# A minibinder interface with a Caballeronia tail assembly chaperone-like protein

The starting design was a 66-residue helical minibinder set against a tail assembly chaperone E/41/14-like protein from Caballeronia, possibly a single domain of it. All structures and effects on binding described here came from a prediction model, not from laboratory measurement.

Target sequence: MSETKTFTLKKPVTIGKEDAARTFDQFVMREPIAGEFEEAEKLGRKYGYDVALVSIVSGVPVDAIDLMGVTMVDAAMDFVATFTPEDMGTASVQDEKRLELRVPAKIGSGDDAPTYAVMNLSEPTNLQRRKANEAGGPWATVVSLVSRNAQIPLGAVRSMCARDFLEASQFYAGFQRRHDANAND

Starting design: MTPEERRKRRRRLFMRGSGLAIDLYSEGLSRAEVEREVREAIRDTADPEDVPYLVAVVERLIFPFD

The two are predicted to dock like this:
């Protein structure tokens, strides 16, 4: 069973008017998938990233999450953080990584969808890095880079669980950091 | 604190730092500007021993940038 957590509001929030009003008194969080991080950076341009991610993962409309107290959203993000690999703050020094997925990645939700249990990551080429950068955001770049580098369809990459996706992100970040951070210092 | 408590705290810091960095990037700040703003935002509110960790997270997250 996938781990979930229910957050119950002390004061329900309501969005909409009159007959279209909707009231929310709880929401459920779970481990995000890569596509949800990518979507949250886009929606977050209006609402902030944390509000956007909580909305996307919980399925509660973003306007309802936006009306909740800051500590509620923070608590939800603390739960999401439990799906972060332990060593995210350390540099990777690997030339290649055979990433064995905790949950097989797949296109769509059908039982017959193609699945991927392993992604073979390597040092990105300059072309792969340039094309991935055209994606328009940090998580979107990682999604595009994994897809191009491991030769996995975007839809499958977007289905990666957070822990697997963040391990891939950490692997690629190891090739960039020193050149970019110190280029003009 | 215990090693496990430190790891849990650092996971929370990673997730929150990532959100801050993404929000700053969305405002059009450069990598250097995001790094500066993250250092400013956490100087007064985070445990001093975690500041280098959060900075490193931001540097790794904004990969690459304009």
């Amino acid at each position: 069973m996938s781990e979930t957590k229910t957050f119950t509001l002390k004061k329900p929030v309501t969005i909409g008017k009159e007959d279209a009003a909707r009231t929310f008194d709880q929401f459920v969080m779970r481990e995000p998938i890569a596509g949800e991080f990518e979507e949250a950076e886009k929606l977050g341009r209006k609402y902030g990233y944390d509000v956007a991610l909580v909305s996307i993962v919980s399925g509660v409309p973003v306007d309802a999450i936006d009306l909740m107290g800051v500590t509620m959203v923070d608590a939800a993000m603390d739960f999401v953080a439990t799906f972060t690999p332990e060593d995210m703050g350390t540099a990777s020094v690997q030339d290649e990584k055979r990433l064995e997925l905790r949950v097989p990645a797949k296109i769509g939700s059908g039982d017959d969808a193609p699945t991927y249990a392993v992604m073979n990551l390597s040092e990105p080429t300059n072309l792969q890095r340039r094309k991935a950068n055209e994606a328009g955001g940090p998580w979107a770049t990682v999604v595009s880079l994994v897809s191009r580098n491991a030769q996995i369809p975007l839809g499958a990459v977007r289905s990666m669980c957070a822990r697997d996706f963040l391990e891939a992100s950490q692997f690629y970040a190891g090739f960039q950091r020193r050149h970019d951070a110190n280029a003009n210092d | 604190m215990t090693p496990e408590e430190r790891r849990k705290r650092r996971r929370r810091l990673f997730m929150r730092g990532s959100g801050l960095a993404i929000d700053l990037y969305s405002e059009g700040l450069s990598r250097a500007e995001v790094e500066r703003e993250v250092r400013e935002a956490i100087r007064d509110t985070a445990d001093p021993e975690d500041v280098p960790y959060l900075v490193a997270v931001v540097e790794r997250l904004i990969f690459p940038f304009d």

Binder helix 1 supplied most of the interface. Its arginines formed salt bridges with target Asp78 and Glu86, while Phe14, Met15 and Ile22 lay against largely nonpolar patches. Helix 3 and the C-terminal loop met the target around Gly89, Trp139 and Gln176. Each step mutated the working design, the best binder found up to that point.

## Helix 1 and the C-terminal segment

Introduced together in step 1, R12Y, I22Y and F63S were predicted to be a large setback for binding. Binder Arg12 had rested against target Asp78, Ile22 against Glu41, Tyr49 and Trp139, and Phe63 against Leu145, Tyr172 and Gln176. The variant could not be placed reliably, so crowding at position 22 and lost hydrophobic surface at 63 remained conjectures.

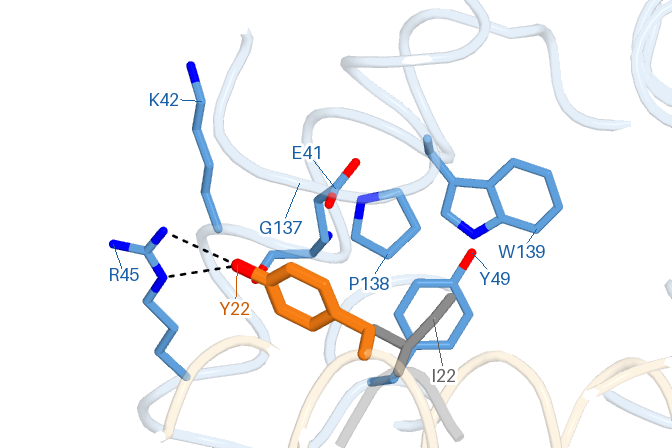
I22Y near target Glu41, Tyr49 and Trp139, with the old side chain gray, the new one orange and target residues blue. Throughout, dashed lines are the polar contacts of just the one model drawn; the text counts only contacts that most of the models share.

In step 2, the M15Y/F63R variant performed worse than the working design in the model. Binder Tyr15 kept methionine's contacts with target Met77, Val80 and Ala81 and added Phe37 and Leu166, but neighboring Phe14 lost target Thr84. Arg63 only grazed target Gln176, giving up a hydrophobic site that probably suited an aromatic ring better than a charge.

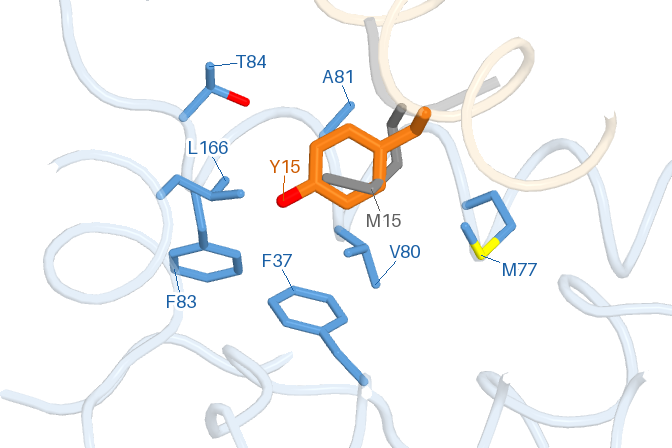
M15Y among target Phe37, Met77, Val80, Ala81 and Leu166.

According to the prediction, the R16E/L61V variant of step 3 bound less well than the working design. Glu16 put a negative charge where arginine had paired with target Asp78, and the shorter Val61 in helix 3 scarcely reached target Trp139. Binder Arg12 took over the Asp78 salt bridge and Ser26 met target Arg45, but Arg7 lost its bridge to Glu86.

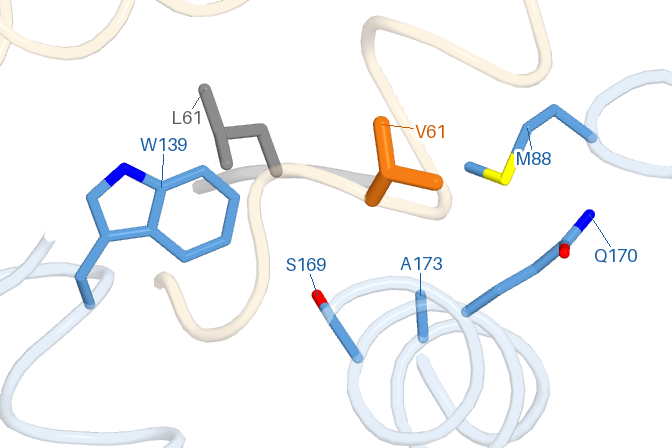
L61V near target Met88, Trp139 and Ser169.

## The binder's arginines and the surrounding contacts

In step 4, R7H, R31L and R60N amounted to a predicted setback. His7 lost arginine's salt bridge to target Glu86, and Leu31 in helix 2 gave up a faint contact with target Arg177. Asn60 traded target Gly89 and Ala173 for hydrogen bonds to Ser169 and the Gln170 backbone. Binder Glu59 also came close to target Asp180, a potentially repulsive pairing.

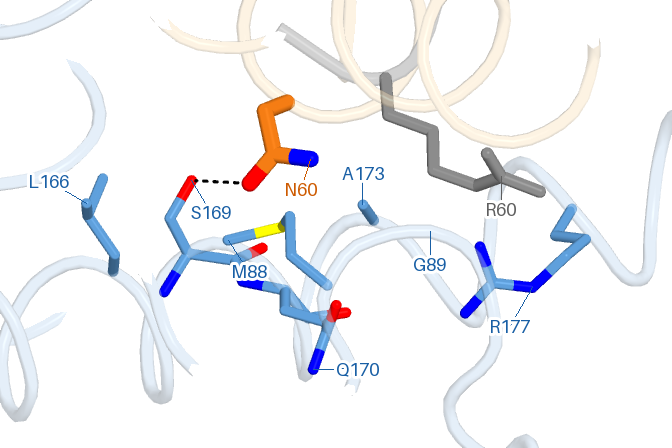
R60N near target Gly89, Ser169, Gln170 and Ala173.

Against the target, the R12K/M15L/F65I variant of step 5 was modelled as weaker than the working design. Lys12 formed a salt bridge with target Asp78, and Leu15 retained methionine's partners. In the loop, Ile65 met target Asn133, whereas phenylalanine had only brushed Gln176. These contacts did not explain the decline.

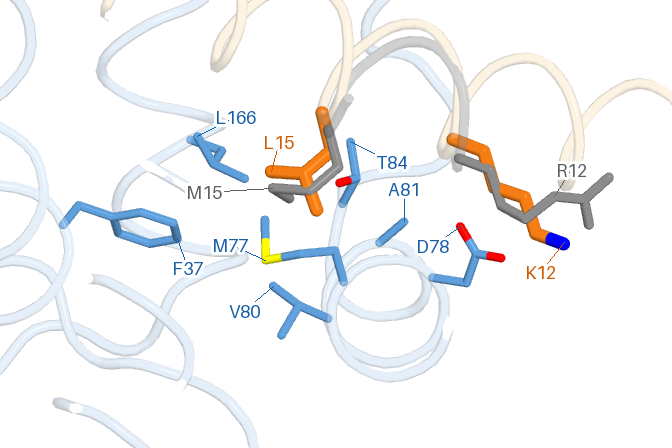
M15L and R12K near target Met77, Asp78, Val80 and Ala81.

The prediction for step 6 had the R11M/P64K variant binding less well than the working design. Met11 lay against target Thr82 and Thr84, but could make neither arginine's hydrogen bond to the Thr84 backbone nor its salt bridge to Glu86. Lys64, like the proline before it, was peripheral, making the lost polar bonds a plausible cause.

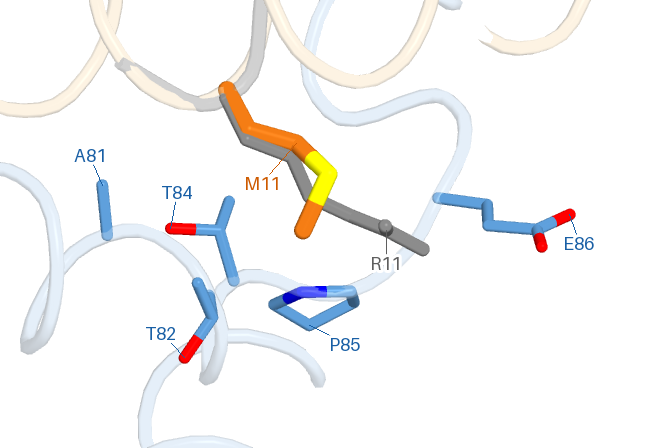
R11M near target Thr82, Thr84 and Glu86.

Introduced in step 7, R7M and F14E were a computed setback. Met7 still touched target Glu86, without the charge pairing. Phe14 had nestled among target Thr84, Met88 and Leu166, whereas Glu14 kept only Met88, and binder Tyr53 left target Gly89. A carboxylate was probably costly to bury in this nonpolar patch.

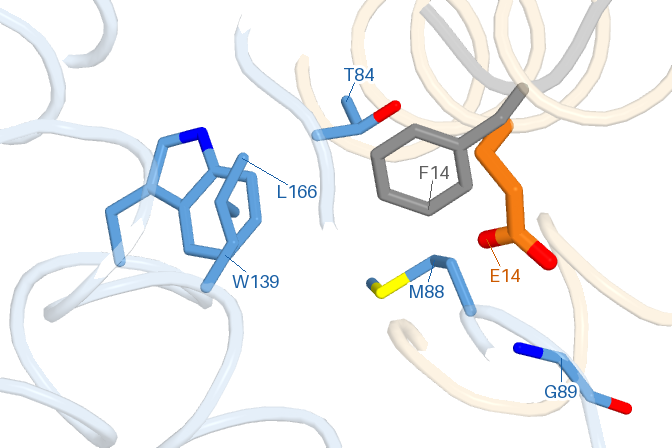
F14E near target Thr84, Met88 and Leu166.

In step 8, the R7H/D23A/Y25L variant fell below the working design in predicted binding. His7 again hardly reached target Glu86. Ala23 lost aspartate's hydrogen bond to the target Tyr49 backbone, and Leu25 lost the ring's contact with Pro138. A new salt bridge from binder Arg12 to target Asp78 apparently did not compensate.

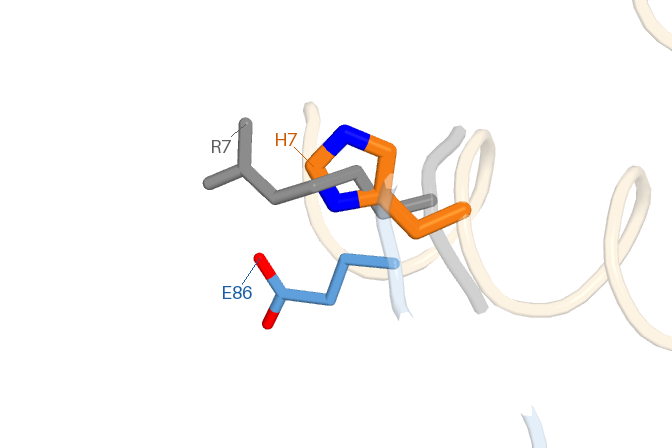
R7H beside target Glu86.

## The target's Thr84–Thr90 stretch and the binder's tail

According to the prediction, the R11Q/D66Q variant of step 9 bound better than the working design, and it took that role. Gln11 gave up the salt bridge to target Glu86 but kept the Ala81 and Thr84 contacts, its amide preserving the hydrogen bond to the Thr84 backbone. Binder Arg60 gained a hydrogen bond to the target Met88 backbone. Neither residue at position 66 held a lasting contact, although removing a charge there could have contributed.

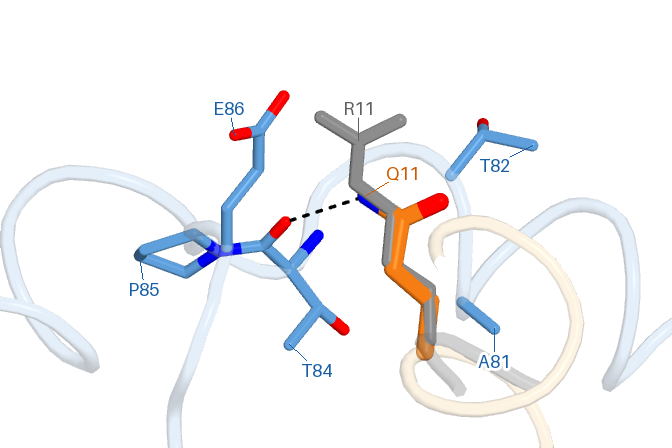
R11Q near target Ala81, Thr84 and Glu86.

In step 10, Y53R, V57L and F65N were a predicted improvement and were carried forward. Arg53 lay against target Gly89, as tyrosine had. The longer Leu57 reached target Met88 and Gln170, where valine had no regular partner. Phe65, by then resting against target Arg129, Leu145, Tyr172 and Gln176, gave way to an asparagine that kept Arg129 and hydrogen-bonded to Asn133.

The binder also shifted. Arg10, Arg16 and Asp23 gained contacts with target Thr90, Asp78 and Gly48, respectively, while Gln11, Ile22 and Tyr25 lost Ala81, Pro138 and Gly137. No single mutation could be credited.

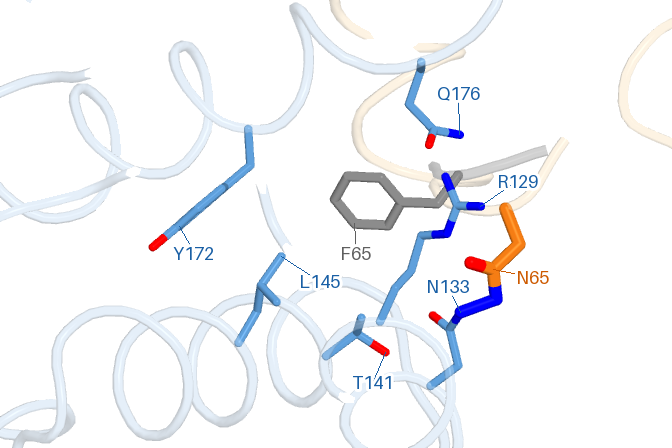
F65N near target Arg129, Asn133, Leu145 and Tyr172.

The step 11 variant, carrying the reversions R53Y, L57V and Q66D, performed worse than the working design in the model. Tyr53 hydrogen-bonded to the target Gly89 backbone, but Val57 lost Met88 and Gln170, and position 66 stayed marginal. Binder Arg10, Arg60 and Leu61 also lost contacts. The result was consistent with leucine helping to seat helix 3.

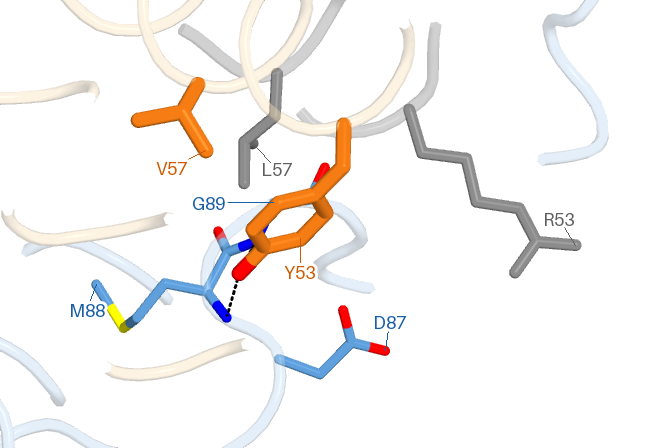
R53Y and L57V near target Met88 and Gly89, with the old binder superimposed on the new pose.

## The contact faces of helices 1 and 3

According to the prediction, the M15Y/D23N/R60G variant of step 12 bound far less well than the working design. Tyr15 again reached target Phe37 and Leu166, this time leaving Met77. Asn23 kept the bond to the target Tyr49 backbone but lost Gly48. Gly60 ended arginine's like-charge approach to target Arg178, yet nearly abandoned Ala173 and Gln176 and may have destabilized helix 3.

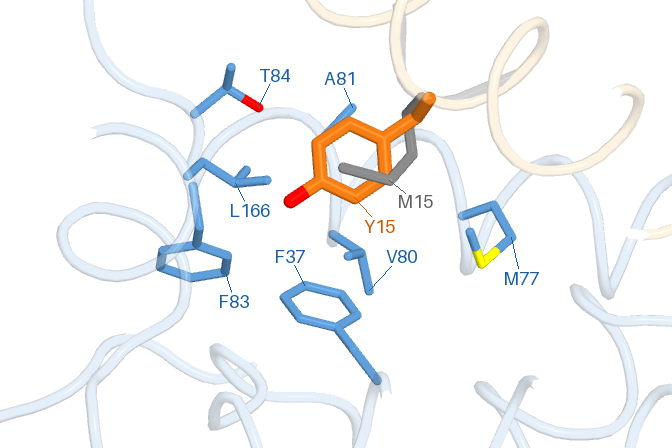
M15Y near target Phe37, Met77, Thr84 and Leu166.

Introduced in step 13, R10E, Q11E and A56L were a large predicted setback. Glu10 lost target Thr90, and Glu11 touched Ala81 but could not donate a hydrogen bond to the Thr84 backbone. Both placed negative charge near target Glu86, probably unfavorably. Leu56, like alanine, only skimmed target Arg178. Contacts along helix 3 rearranged, and binder Asn65 lost its bond to target Asn133.

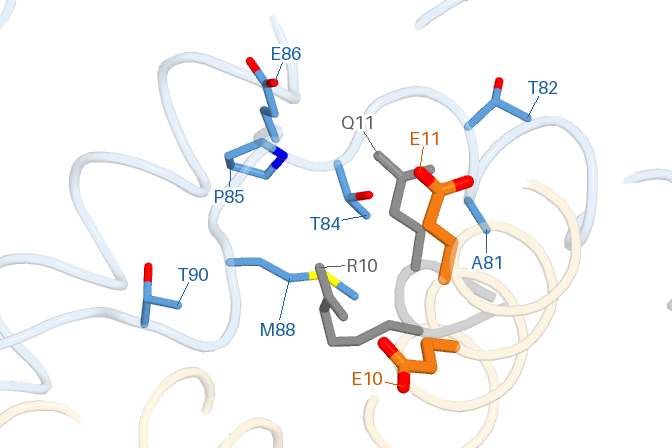
Q11E and R10E near target Thr84, Glu86 and Thr90.

In step 14, the R10I/R60K variant was computed to perform on par with the working design, which was retained. Ile10 lost target Thr90 and only brushed Met88. Lys60 kept target Ala173 and Gln176, lay along Arg178 and hydrogen-bonded to the Gln176 backbone. A loss at one position may have offset a gain at the other.

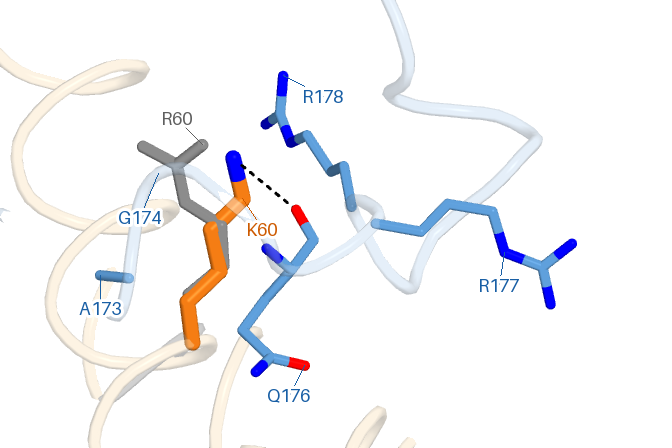
R60K near target Ala173, Gln176 and Arg178.

The prediction for step 15 had the F14Y/A56T/I62L variant binding less well than the working design. Tyr14 kept target Thr84 and Met88 but lost Leu166, suggesting a poor fit for the hydroxyl. Thr56 lost alanine's faint contact with target Arg178, while Leu62 preserved isoleucine's contact with Pro138. Nearby contacts rearranged, with binder Arg10 leaving target Thr90.

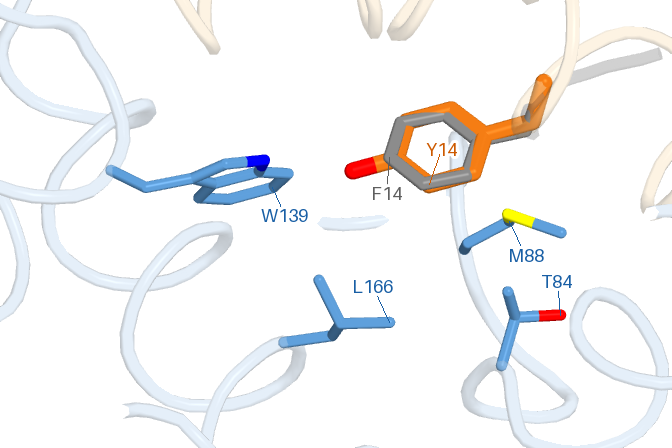
F14Y near target Thr84, Met88 and Leu166.

In step 16, R7V, Y25W and R60K were a predicted improvement and entered the working design. Val7 kept the contact with target Glu86, which Arg7 had been making without a salt bridge. Tyr25 had covered only target Pro138, whereas the broader Trp25 also spanned Arg45, Gly136 and Gly137. Lys60 repeated its step 14 contacts. The added aromatic surface was a plausible contributor, though it was not tested alone.

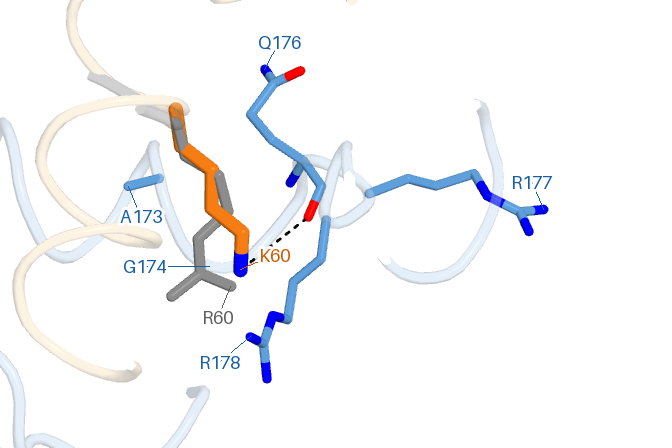
R60K beside target Ala173, Gln176 and Arg178.

Against the target, the Q11M/M15Y/G19H variant of step 17 was modelled as far weaker than the working design. Met11 lost the hydrogen bond to the target Thr84 backbone, and Tyr15 again gained Phe37 and Leu166 while leaving Met77. His19 met target Tyr49 and Met77 and hydrogen-bonded to Asp50, where glycine had made little contact. However, binder Phe14, Ile22 and Asp23 each lost a partner, suggesting that the added bulk unseated helix 1.

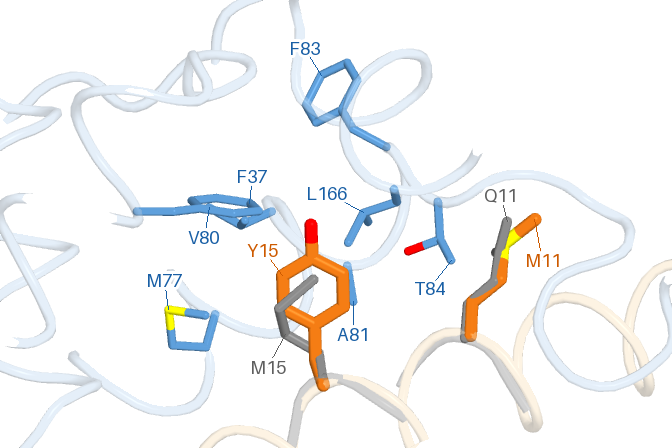
M15Y and Q11M near target Phe37, Met77, Thr84 and Leu166.

## The interface as a whole

The best design came from step 16 and carried R7V, R11Q, Y25W, Y53R, V57L, R60K, F65N and D66Q. It was predicted to bind far better than the starting design, with a confidently modelled interface.

Final design: MTPEERVKRRQRLFMRGSGLAIDLWSEGLSRAEVEREVREAIRDTADPEDVPRLVALVEKLIFPNQ

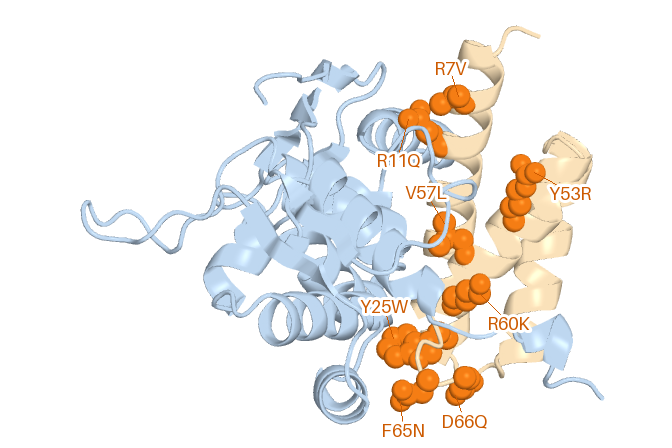
The final complex, with the target pale blue, the binder pale orange and side chains differing from the start as orange spheres.

Because mutations always came in groups, the preferences at individual positions remained inferences. Along binder helix 1, the predictions favored a nonpolar core: Phe14 against target Met88 and Leu166, Met15 against Met77, Val80 and Ala81, Ile22 against Tyr49 and Trp139, and a broad aromatic at 25 over Pro138. Around it, they favored a neutral hydrogen-bond donor at 11 for the target Thr84 backbone, arginine at 16 for Asp78 and aspartate at 23 for the Tyr49 backbone.

In helix 3 and the tail, they favored leucine at 57 reaching target Met88, a long side chain such as lysine at 60 along Ala173 and Gln176, and asparagine at 65 beside Asn133. They disfavored variants with glutamate at binder positions 10, 11, 14 or 16, shortened side chains at 57, 60 or 61, or a polar replacement for Phe63. Every variant with tyrosine at 15 also fared worse in the model, despite that residue's wider reach.